Shaping a minibinder to fit calmodulin

Calmodulin, a calcium-sensing protein, poses a chemical problem in two parts. Its binding surfaces are oily and rich in flexible methionines, yet the protein as a whole is strongly acidic. A partner has to bury nonpolar side chains while accommodating the charges around them. Here the partner was a 67-residue helical minibinder, and each step tried substitutions on the best design so far. Every structure and every effect on binding described below was computed, not measured in an experiment.

Calmodulin target: MADSLTEEQVSEYKEAFSLFDKDGDGQITTKELGTVMRSLGQNPSESELQDMINEVDADNNGTIDFPEFLTMMARKMKDTDSEEEIREAFKVFDRDNNGFISAAELRHVMTSIGEKLTDDEVDEMIREADQDGDGRIDYNEFVQLMMQK

Starting binder: SEREEKAQRFFSRFINIFRKIFEKHERRGELSEELKELGREALEEGDPRESARIALRWMLQFLKENQ

Computed backbone of the complex, before any changes:
Amino acid sequence: MADSLTEEQVSEYKEAFSLFDKDGDGQITTKELGTVMRSLGQNPSESELQDMINEVDADNNGTIDFPEFLTMMARKMKDTDSEEEIREAFKVFDRDNNGFISAAELRHVMTSIGEKLTDDEVDEMIREADQDGDGRIDYNEFVQLMMQK
Amino acid sequence: SEREEKAQRFFSRFINIFRKIFEKHERRGELSEELKELGREALEEGDPRESARIALRWMLQFLKENQ
């Protein structure tokens, strides 16, 4: 479950977890989760915290044991890696680095990897991702689309 | 919601395009074993959003290997 974490990371997380496990019963509250993560130098959004809780607190008992915390941290690291890959992909598409993917840029990249899109195909992809209707895909729209937020 | 429905249509279209790209390269024998495995994972994934994420990883790796 926590196989993506090093032994040094596990030890650091145990120390932080222990600071909030005041009764020493091996549990912290879900309300304390954000505080524990911030003590580790993380800055999770409210949405991220809720997603993490939903994935591991299946019985909704309002507490998190250390194995569940490790699972959350391992998944958070995997999501961070995926987000960076998505951001890197966006930079490949956004050739002029203006924060948008135009139809021309989309066509160019797809041609570079071996598929020449028709104008209709490009327009459909832009339309489906373009939330503000300006005919382009902005960076934040692309990331949010791919990260299930 | 309308946002979620638009996202699902985008992912489906993206994966259809990716399939054409992947199968073209595969037929030509132009892919490393890593790219073959990754591309098959993308196409075998049942969730279009996850399929699209894996396909993006494939594209990044492809560009790295062919630059």
């Amino acid at each position: 479950m926590a196989d993506s974490l090093t032994e040094e990371q596990v030890s650091e997380y145990k120390e932080a977890f222990s600071l909030f496990d005041k009764d020493g019963d091996g549990q912290i509250t879900t309300k304390e989760l954000g505080t524990v993560m911030r003590s580790l130098g993380q800055n999770p959004s409210e949405s991220e915290l809720q997603d993490m809780i939903n994935e591991v607190d299946a019985d909704n008992n309002g507490t998190i044991d250390f194995p569940e915390f490790l699972t959350m941290m391992a998944r958070k690291m995997k999501d961070t890696d995926s987000e960076e890959e998505i951001r890197e992909a966006f930079k490949v598409f956004d050739r002029d680095n203006n924060g948008f993917i135009s139809a021309a840029e989309l066509r160019h990249v797809m041609t570079s990897i071996g598929e020449k899109l028709t104008d209709d195909e490009v327009d459909e992809m832009i339309r489906e991702a373009d939330q503000d209707g300006d005919g382009r895909i902005d960076y934040n729209e692309f990331v949010q689309l791919m990260m299930q937020k | 919601s309308e946002r979620e429905e638009k996202a699902q249509r985008f992912f489906s279209r993206f994966i259809n395009i990716f399939r054409k790209i992947f199968e073209k390269h595969e037929r030509r024998g132009e892919l490393s074993e890593e790219l073959k495995e990754l591309g098959r994972e993308a196409l075998e994934e049942g969730d279009p959003r996850e399929s699209a994420r894996i396909a993006l990883r494939w594209m990044l790796q492809f560009l790295k290997e062919n630059q």

The first step, I21L in the binder's first helix, ranked lower than the starting design. Leucine keeps the size of isoleucine but moves its branch away from the backbone. Neither design could be placed reliably on calmodulin, so contacts could not explain the difference.

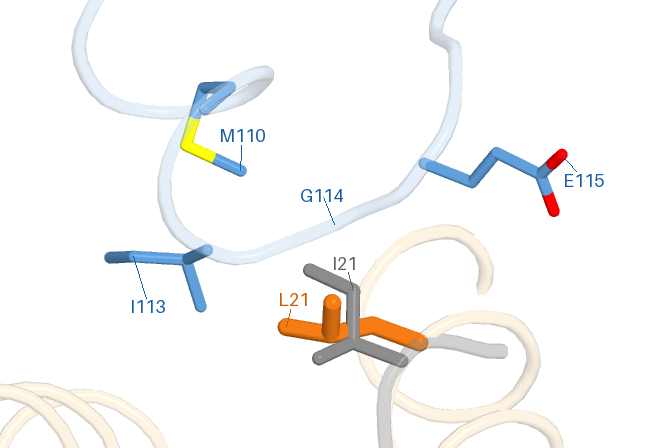
I21L near target M110, I113, G114 and E115, with the old side chain in gray, the new one in orange and target residues in blue. Each close-up shows one of several predicted models, with close polar atoms joined by dashes; the text goes by what most predictions agree on, which may be fewer bonds.

R49E, in the binder's third helix, also ranked lower. Turning a positive charge into a negative one may be unfavorable near an acidic protein, but the binding geometry remained too uncertain to identify any particular repulsion.

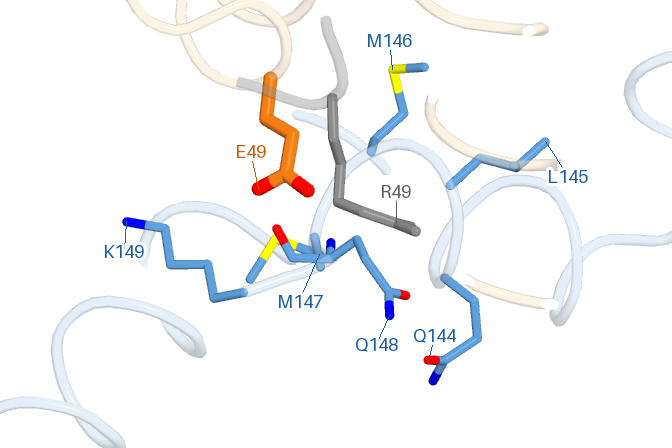
R49E beside the target stretch from Q144 to K149.

At the same position, R49Y ranked about level with the start and was not kept. Again no dependable complex emerged. Taken together, the two results suggested that losing the positive charge mattered less than adding a negative one.

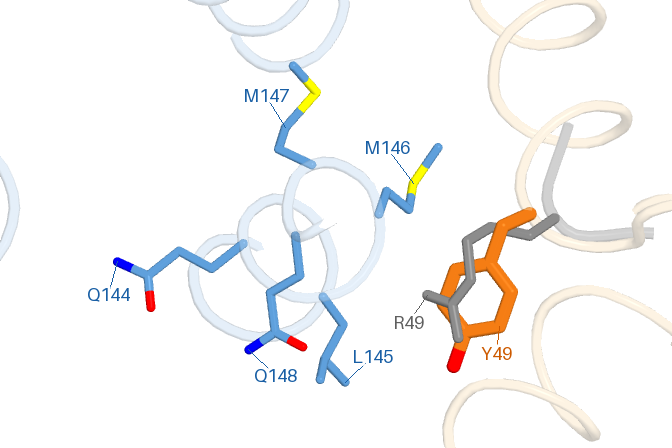
R49Y beside target residues Q144 to Q148.

K24F, in the first helix, ranked lower. It exchanged a flexible, charged side chain for an aromatic ring, but the binder's placement was still unresolved and the cause could not be traced.

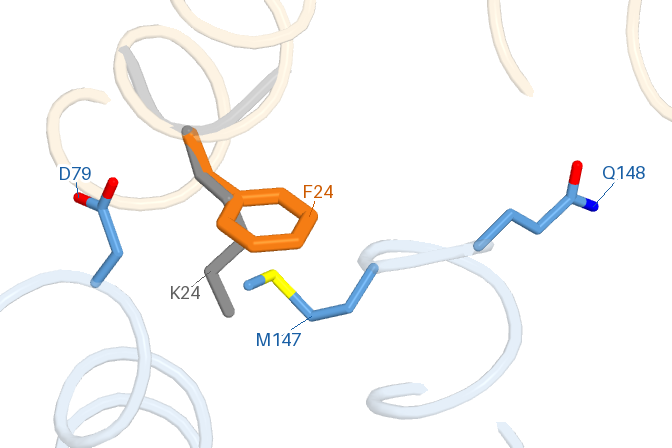
K24F with target D79, M147 and Q148, the old binder overlaid on the new pose.

With A7W, near the beginning of that helix, the design again ranked lower. Tryptophan needs far more room than alanine, although without a trustworthy structure crowding was only a possibility.

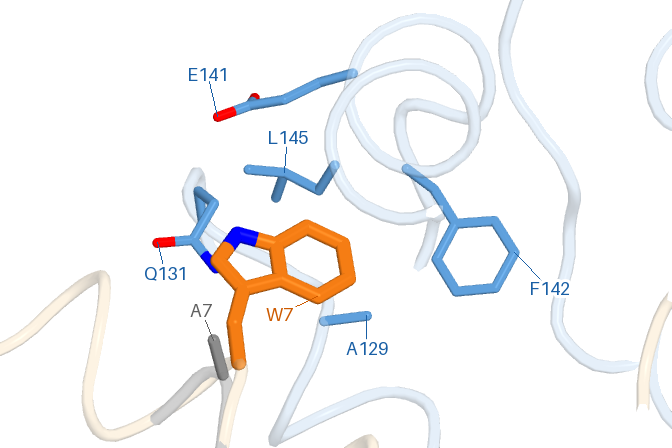
A7W with target A129, Q131, E141, F142 and L145, the old binder overlaid on the new pose.

I17L, midway along the first helix, ranked lower as well. This change of shape left the docking uncertain, with no contacts to interpret, and the starting sequence remained the best design so far.

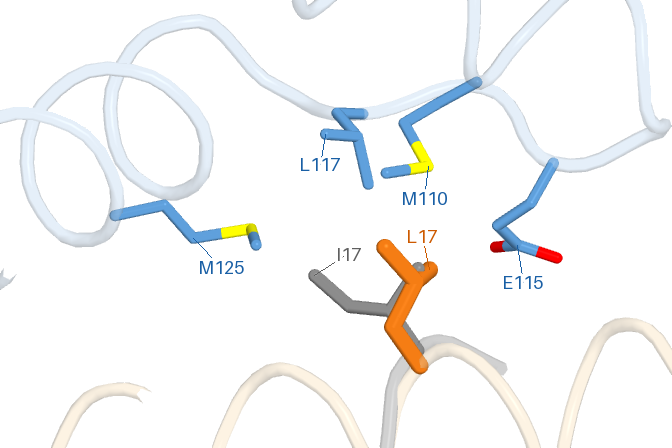
I17L among target M110, E115, L117 and M125.

F11L, also in the first helix, ranked far higher and was carried forward. The binder now had a well-defined predicted position on calmodulin's C-terminal lobe, yet its L11 only grazed target L145 and M146. So light a contact seemed unlikely to explain the gain. More plausibly, removing the bulky ring allowed the helix and its other side chains to settle against the target.

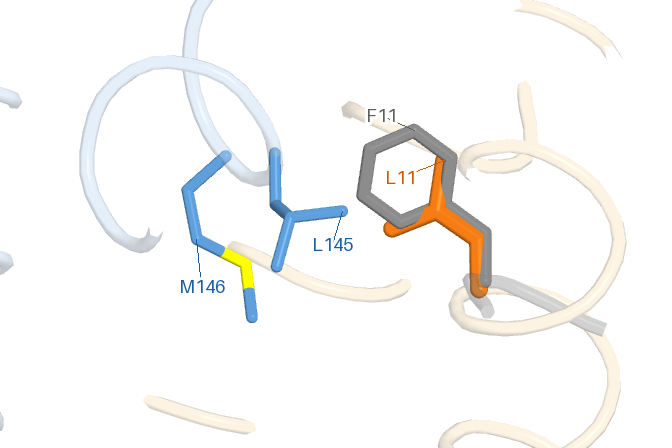
F11L next to target L145 and M146.

On this new background, K6Y left the ranking essentially unchanged and was set aside. Binder K6, early in the first helix, had rested against target E128, which tyrosine hardly reached. Binder F14 also lost its contact with target M146. Neither contact appeared decisive.

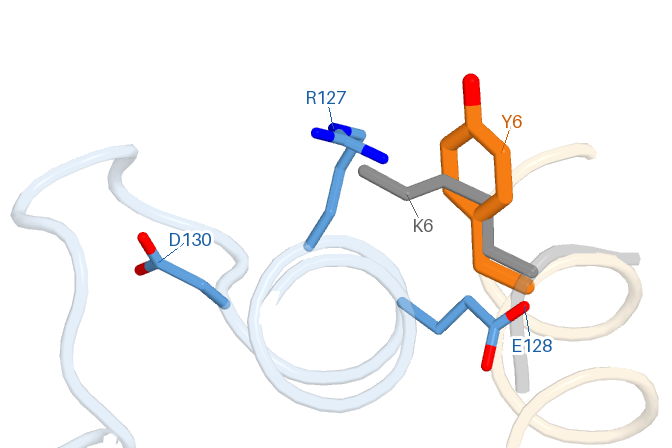
K6Y near target R127, E128 and D130.

F10V ranked far lower. The ring of binder F10 had extended from the first helix to sit against target M125, E128, A129 and L145, and with valine the complex was no longer predicted with confidence. A short, branched side chain probably could not fill this largely nonpolar pocket.

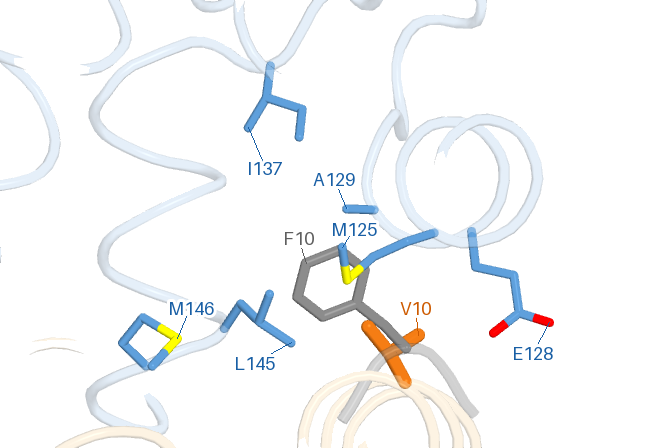
F10V among target M125, E128, A129, I137, L145 and M146.

The next substitution, A7F, ranked lower. Binder A7 had only brushed target L145, whereas phenylalanine pressed against target F142, L145 and M146. However, binder F10 lost target L145, and binder F14 lost target M110 and M146. The new ring appeared to gain its contacts at its neighbors' expense, a reading also consistent with the earlier tryptophan result.

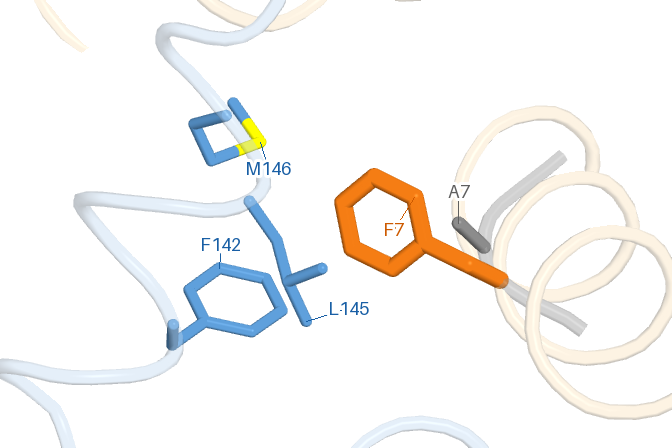
A7F beside target F142, L145 and M146.

The combination F10I+F14M+H25M, all in the first helix, ranked far lower. Beforehand, binder F10 had occupied its pocket, binder F14 had touched target M110, M125 and M146, and binder H25 had hydrogen-bonded to the backbone of target I113. Afterward there was no reliable binding arrangement. Loss of the F10 ring was a reasonable suspect, but this step could not separate the three substitutions.

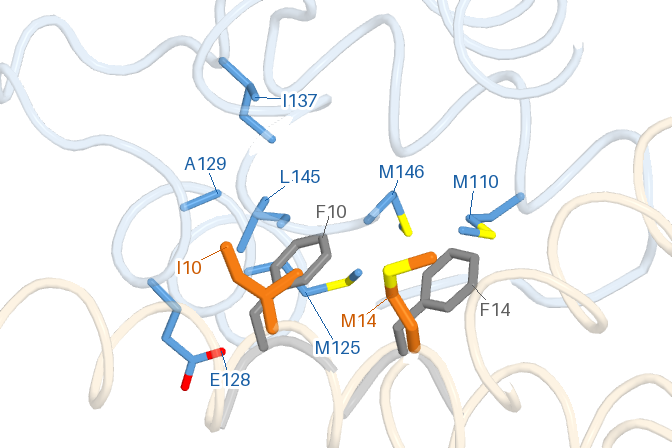
F10I+F14M with target residues including M110, M125, L145 and M146, the variant overlaid on the earlier design's pose.

F10M alone also ranked far lower. Methionine is nonpolar and longer than valine, yet it too left the binder without a settled position. The pocket between target M125 and L145 seemed to need the broad, rigid shape of a ring as well as an oily side chain.

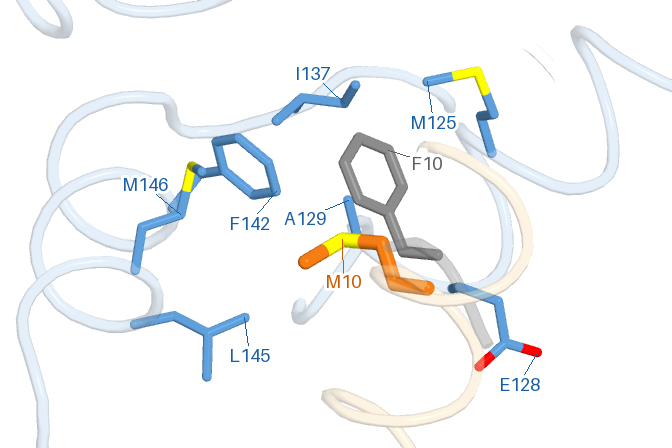
F10M among target M125, E128, A129, I137, F142, L145 and M146.

F14M alone ranked higher and joined F11L in the best design so far. Binder M14 kept the contact with target M146 but gave up those with M110 and M125. Meanwhile M59, on the binder's third helix, left target M110 and settled against target A89, V92 and F93. A slimmer, flexible residue at position 14 may have let that helix seat better. The step also showed that a useful substitution can be hidden in a combination that ranks poorly.

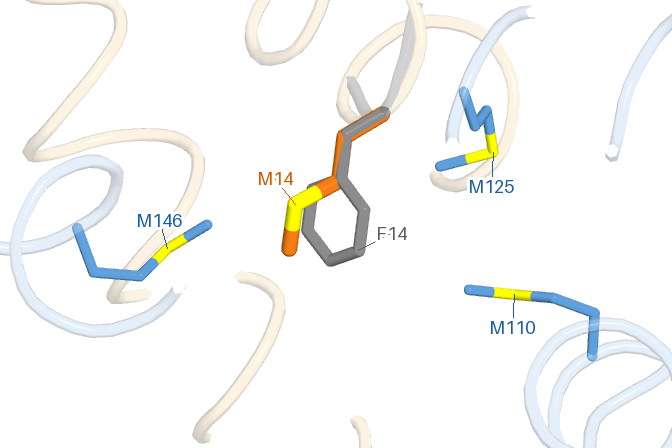
F14M near target M110, M125 and M146.

Changing that residue again, with M14R, produced a design that ranked far lower. Where methionine had lain against target M146, arginine left the whole complex ill-defined. The likely cost was placing a charge in nonpolar surroundings that had accepted both phenylalanine and methionine.

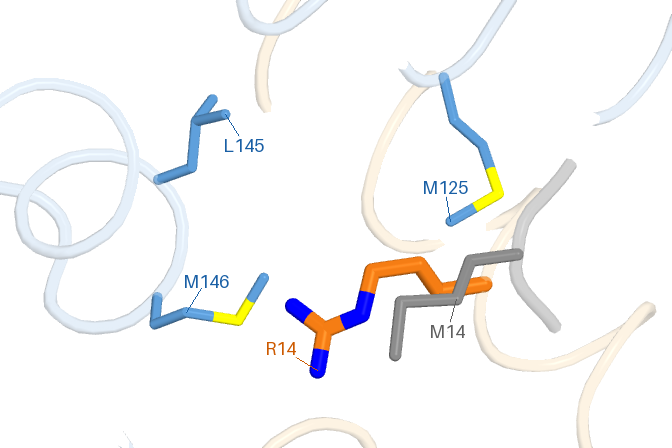
M14R near target M125, L145 and M146.

F10Y ranked far lower too. Tyrosine retained the contacts with target M125, E128, A129 and L145, and binder L11 gained packing against target L145. However, binder K6 and R9 no longer lay against target E128, nor binder R13 against target M125. The added hydroxyl may have been costly to bury or may have nudged the helix aside. Even a similar ring touching the same residues could not stand in for phenylalanine.

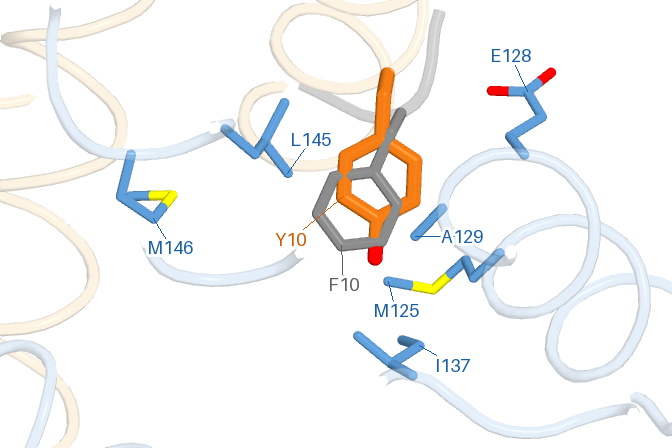
F10Y among target M125, E128, A129, I137, L145 and M146.

K6R+F22I+G46E ranked higher, and all three substitutions were carried forward. Binder R6 traded lysine's packing against target E128 for glancing contacts with target R127, E128, D130 and Q131. Binder positions 22, in the first helix, and 46, in a loop, had no persistent target contact before or after. Elsewhere, the salt bridge to target E128 passed from binder R13 to R9, binder F18 gained contacts with target M110 and I113, and binder L60 lost target A89. The interface seemed to have readjusted, but no single substitution could be credited.

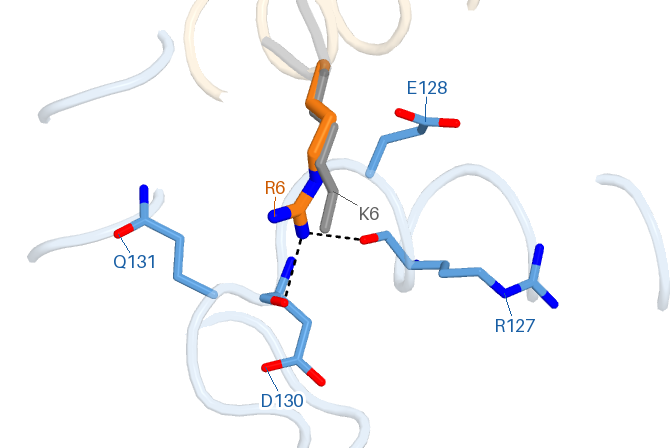
K6R near target R127, E128, D130 and Q131.

R6L+F18V+L60A ranked far lower. Binder L6 lay against target E128 but offered no positive charge, and V18 lost the contacts that the ring had made with target M110 and I113. In the binder's third helix, A60 touched target A89 and V92 where leucine had touched E88.

Salt bridges formed from binder R13 and K20 to target E128 and E115, respectively, and binder L56 reached target F93. Against that, binder R3 lost its hydrogen bond to target Q131, and binder F10 and K20 lost their packing against target M146 and E115, respectively. Reduced nonpolar bulk may have outweighed the new charge pairs, though the individual effects were not isolated.

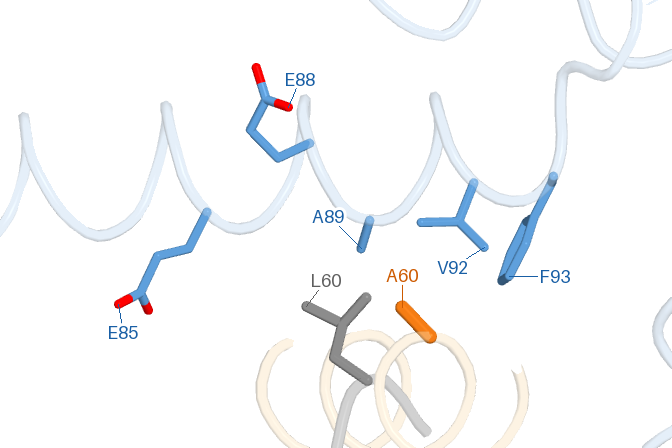
L60A beside target E85, E88, A89, V92 and F93.

I17V ranked about the same as the best design so far and was not adopted. Binder V17 kept target E115 and L117 and exchanged target M125 for M110, while binder F10 lost its contact with target E128. Valine shares isoleucine's branch next to the backbone, which might explain why it was tolerated when leucine was not, although leucine had been tested on the poorly placed starting design.

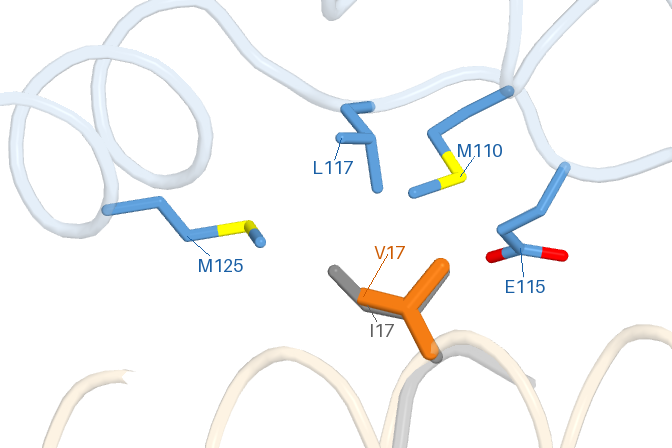
I17V among target M110, E115, L117 and M125.

The best design overall carried K6R+F11L+F14M+F22I+G46E. It ranked far higher than the start, and its interface was predicted with confidence.

Final binder: SEREERAQRFLSRMINIFRKIIEKHERRGELSEELKELGREALEEEDPRESARIALRWMLQFLKENQ

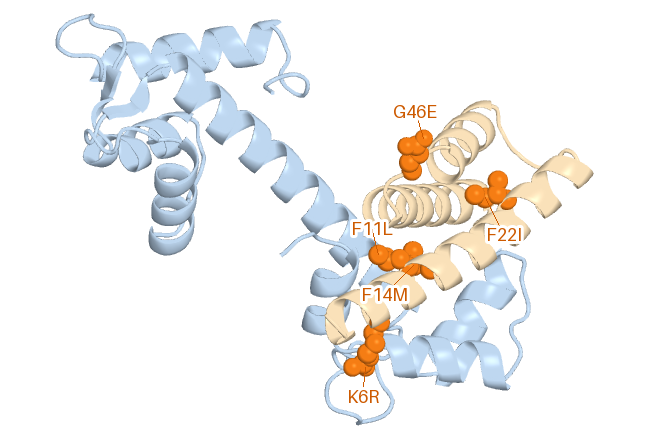
The final complex, with calmodulin in pale blue, the binder in pale orange and the side chains that differ from the start as orange spheres.

For this target, the predictions favored two binder helices laid across the nonpolar face of the C-terminal lobe. On the first helix, the clearest requirement was phenylalanine at position 10, against target M125, A129, L145 and M146. Beside it, leucine at 11 and methionine at 14 were preferred to phenylalanine, and position 7 did best as alanine. Binder I17, F18 and I21 extended the nonpolar surface toward target M110, I113 and L117, with valine also tolerated at 17. On the third helix, binder L56, M59 and L63 covered target A89, V92 and F93, although these positions were never varied.

Around that core, the modelled interface placed basic side chains against the acidic rim, pairing binder R9, R13, K24 and R57 with target E128, E124, E115 and E85, respectively. The predictions argued against replacing binder F10, adding a large ring at 7, putting a charge at 14, or trimming 18 and 60 while removing the charge at 6. They favored one closely fitted aromatic anchor, neighbors modest enough to let both helices settle, and positive charges kept at the edge.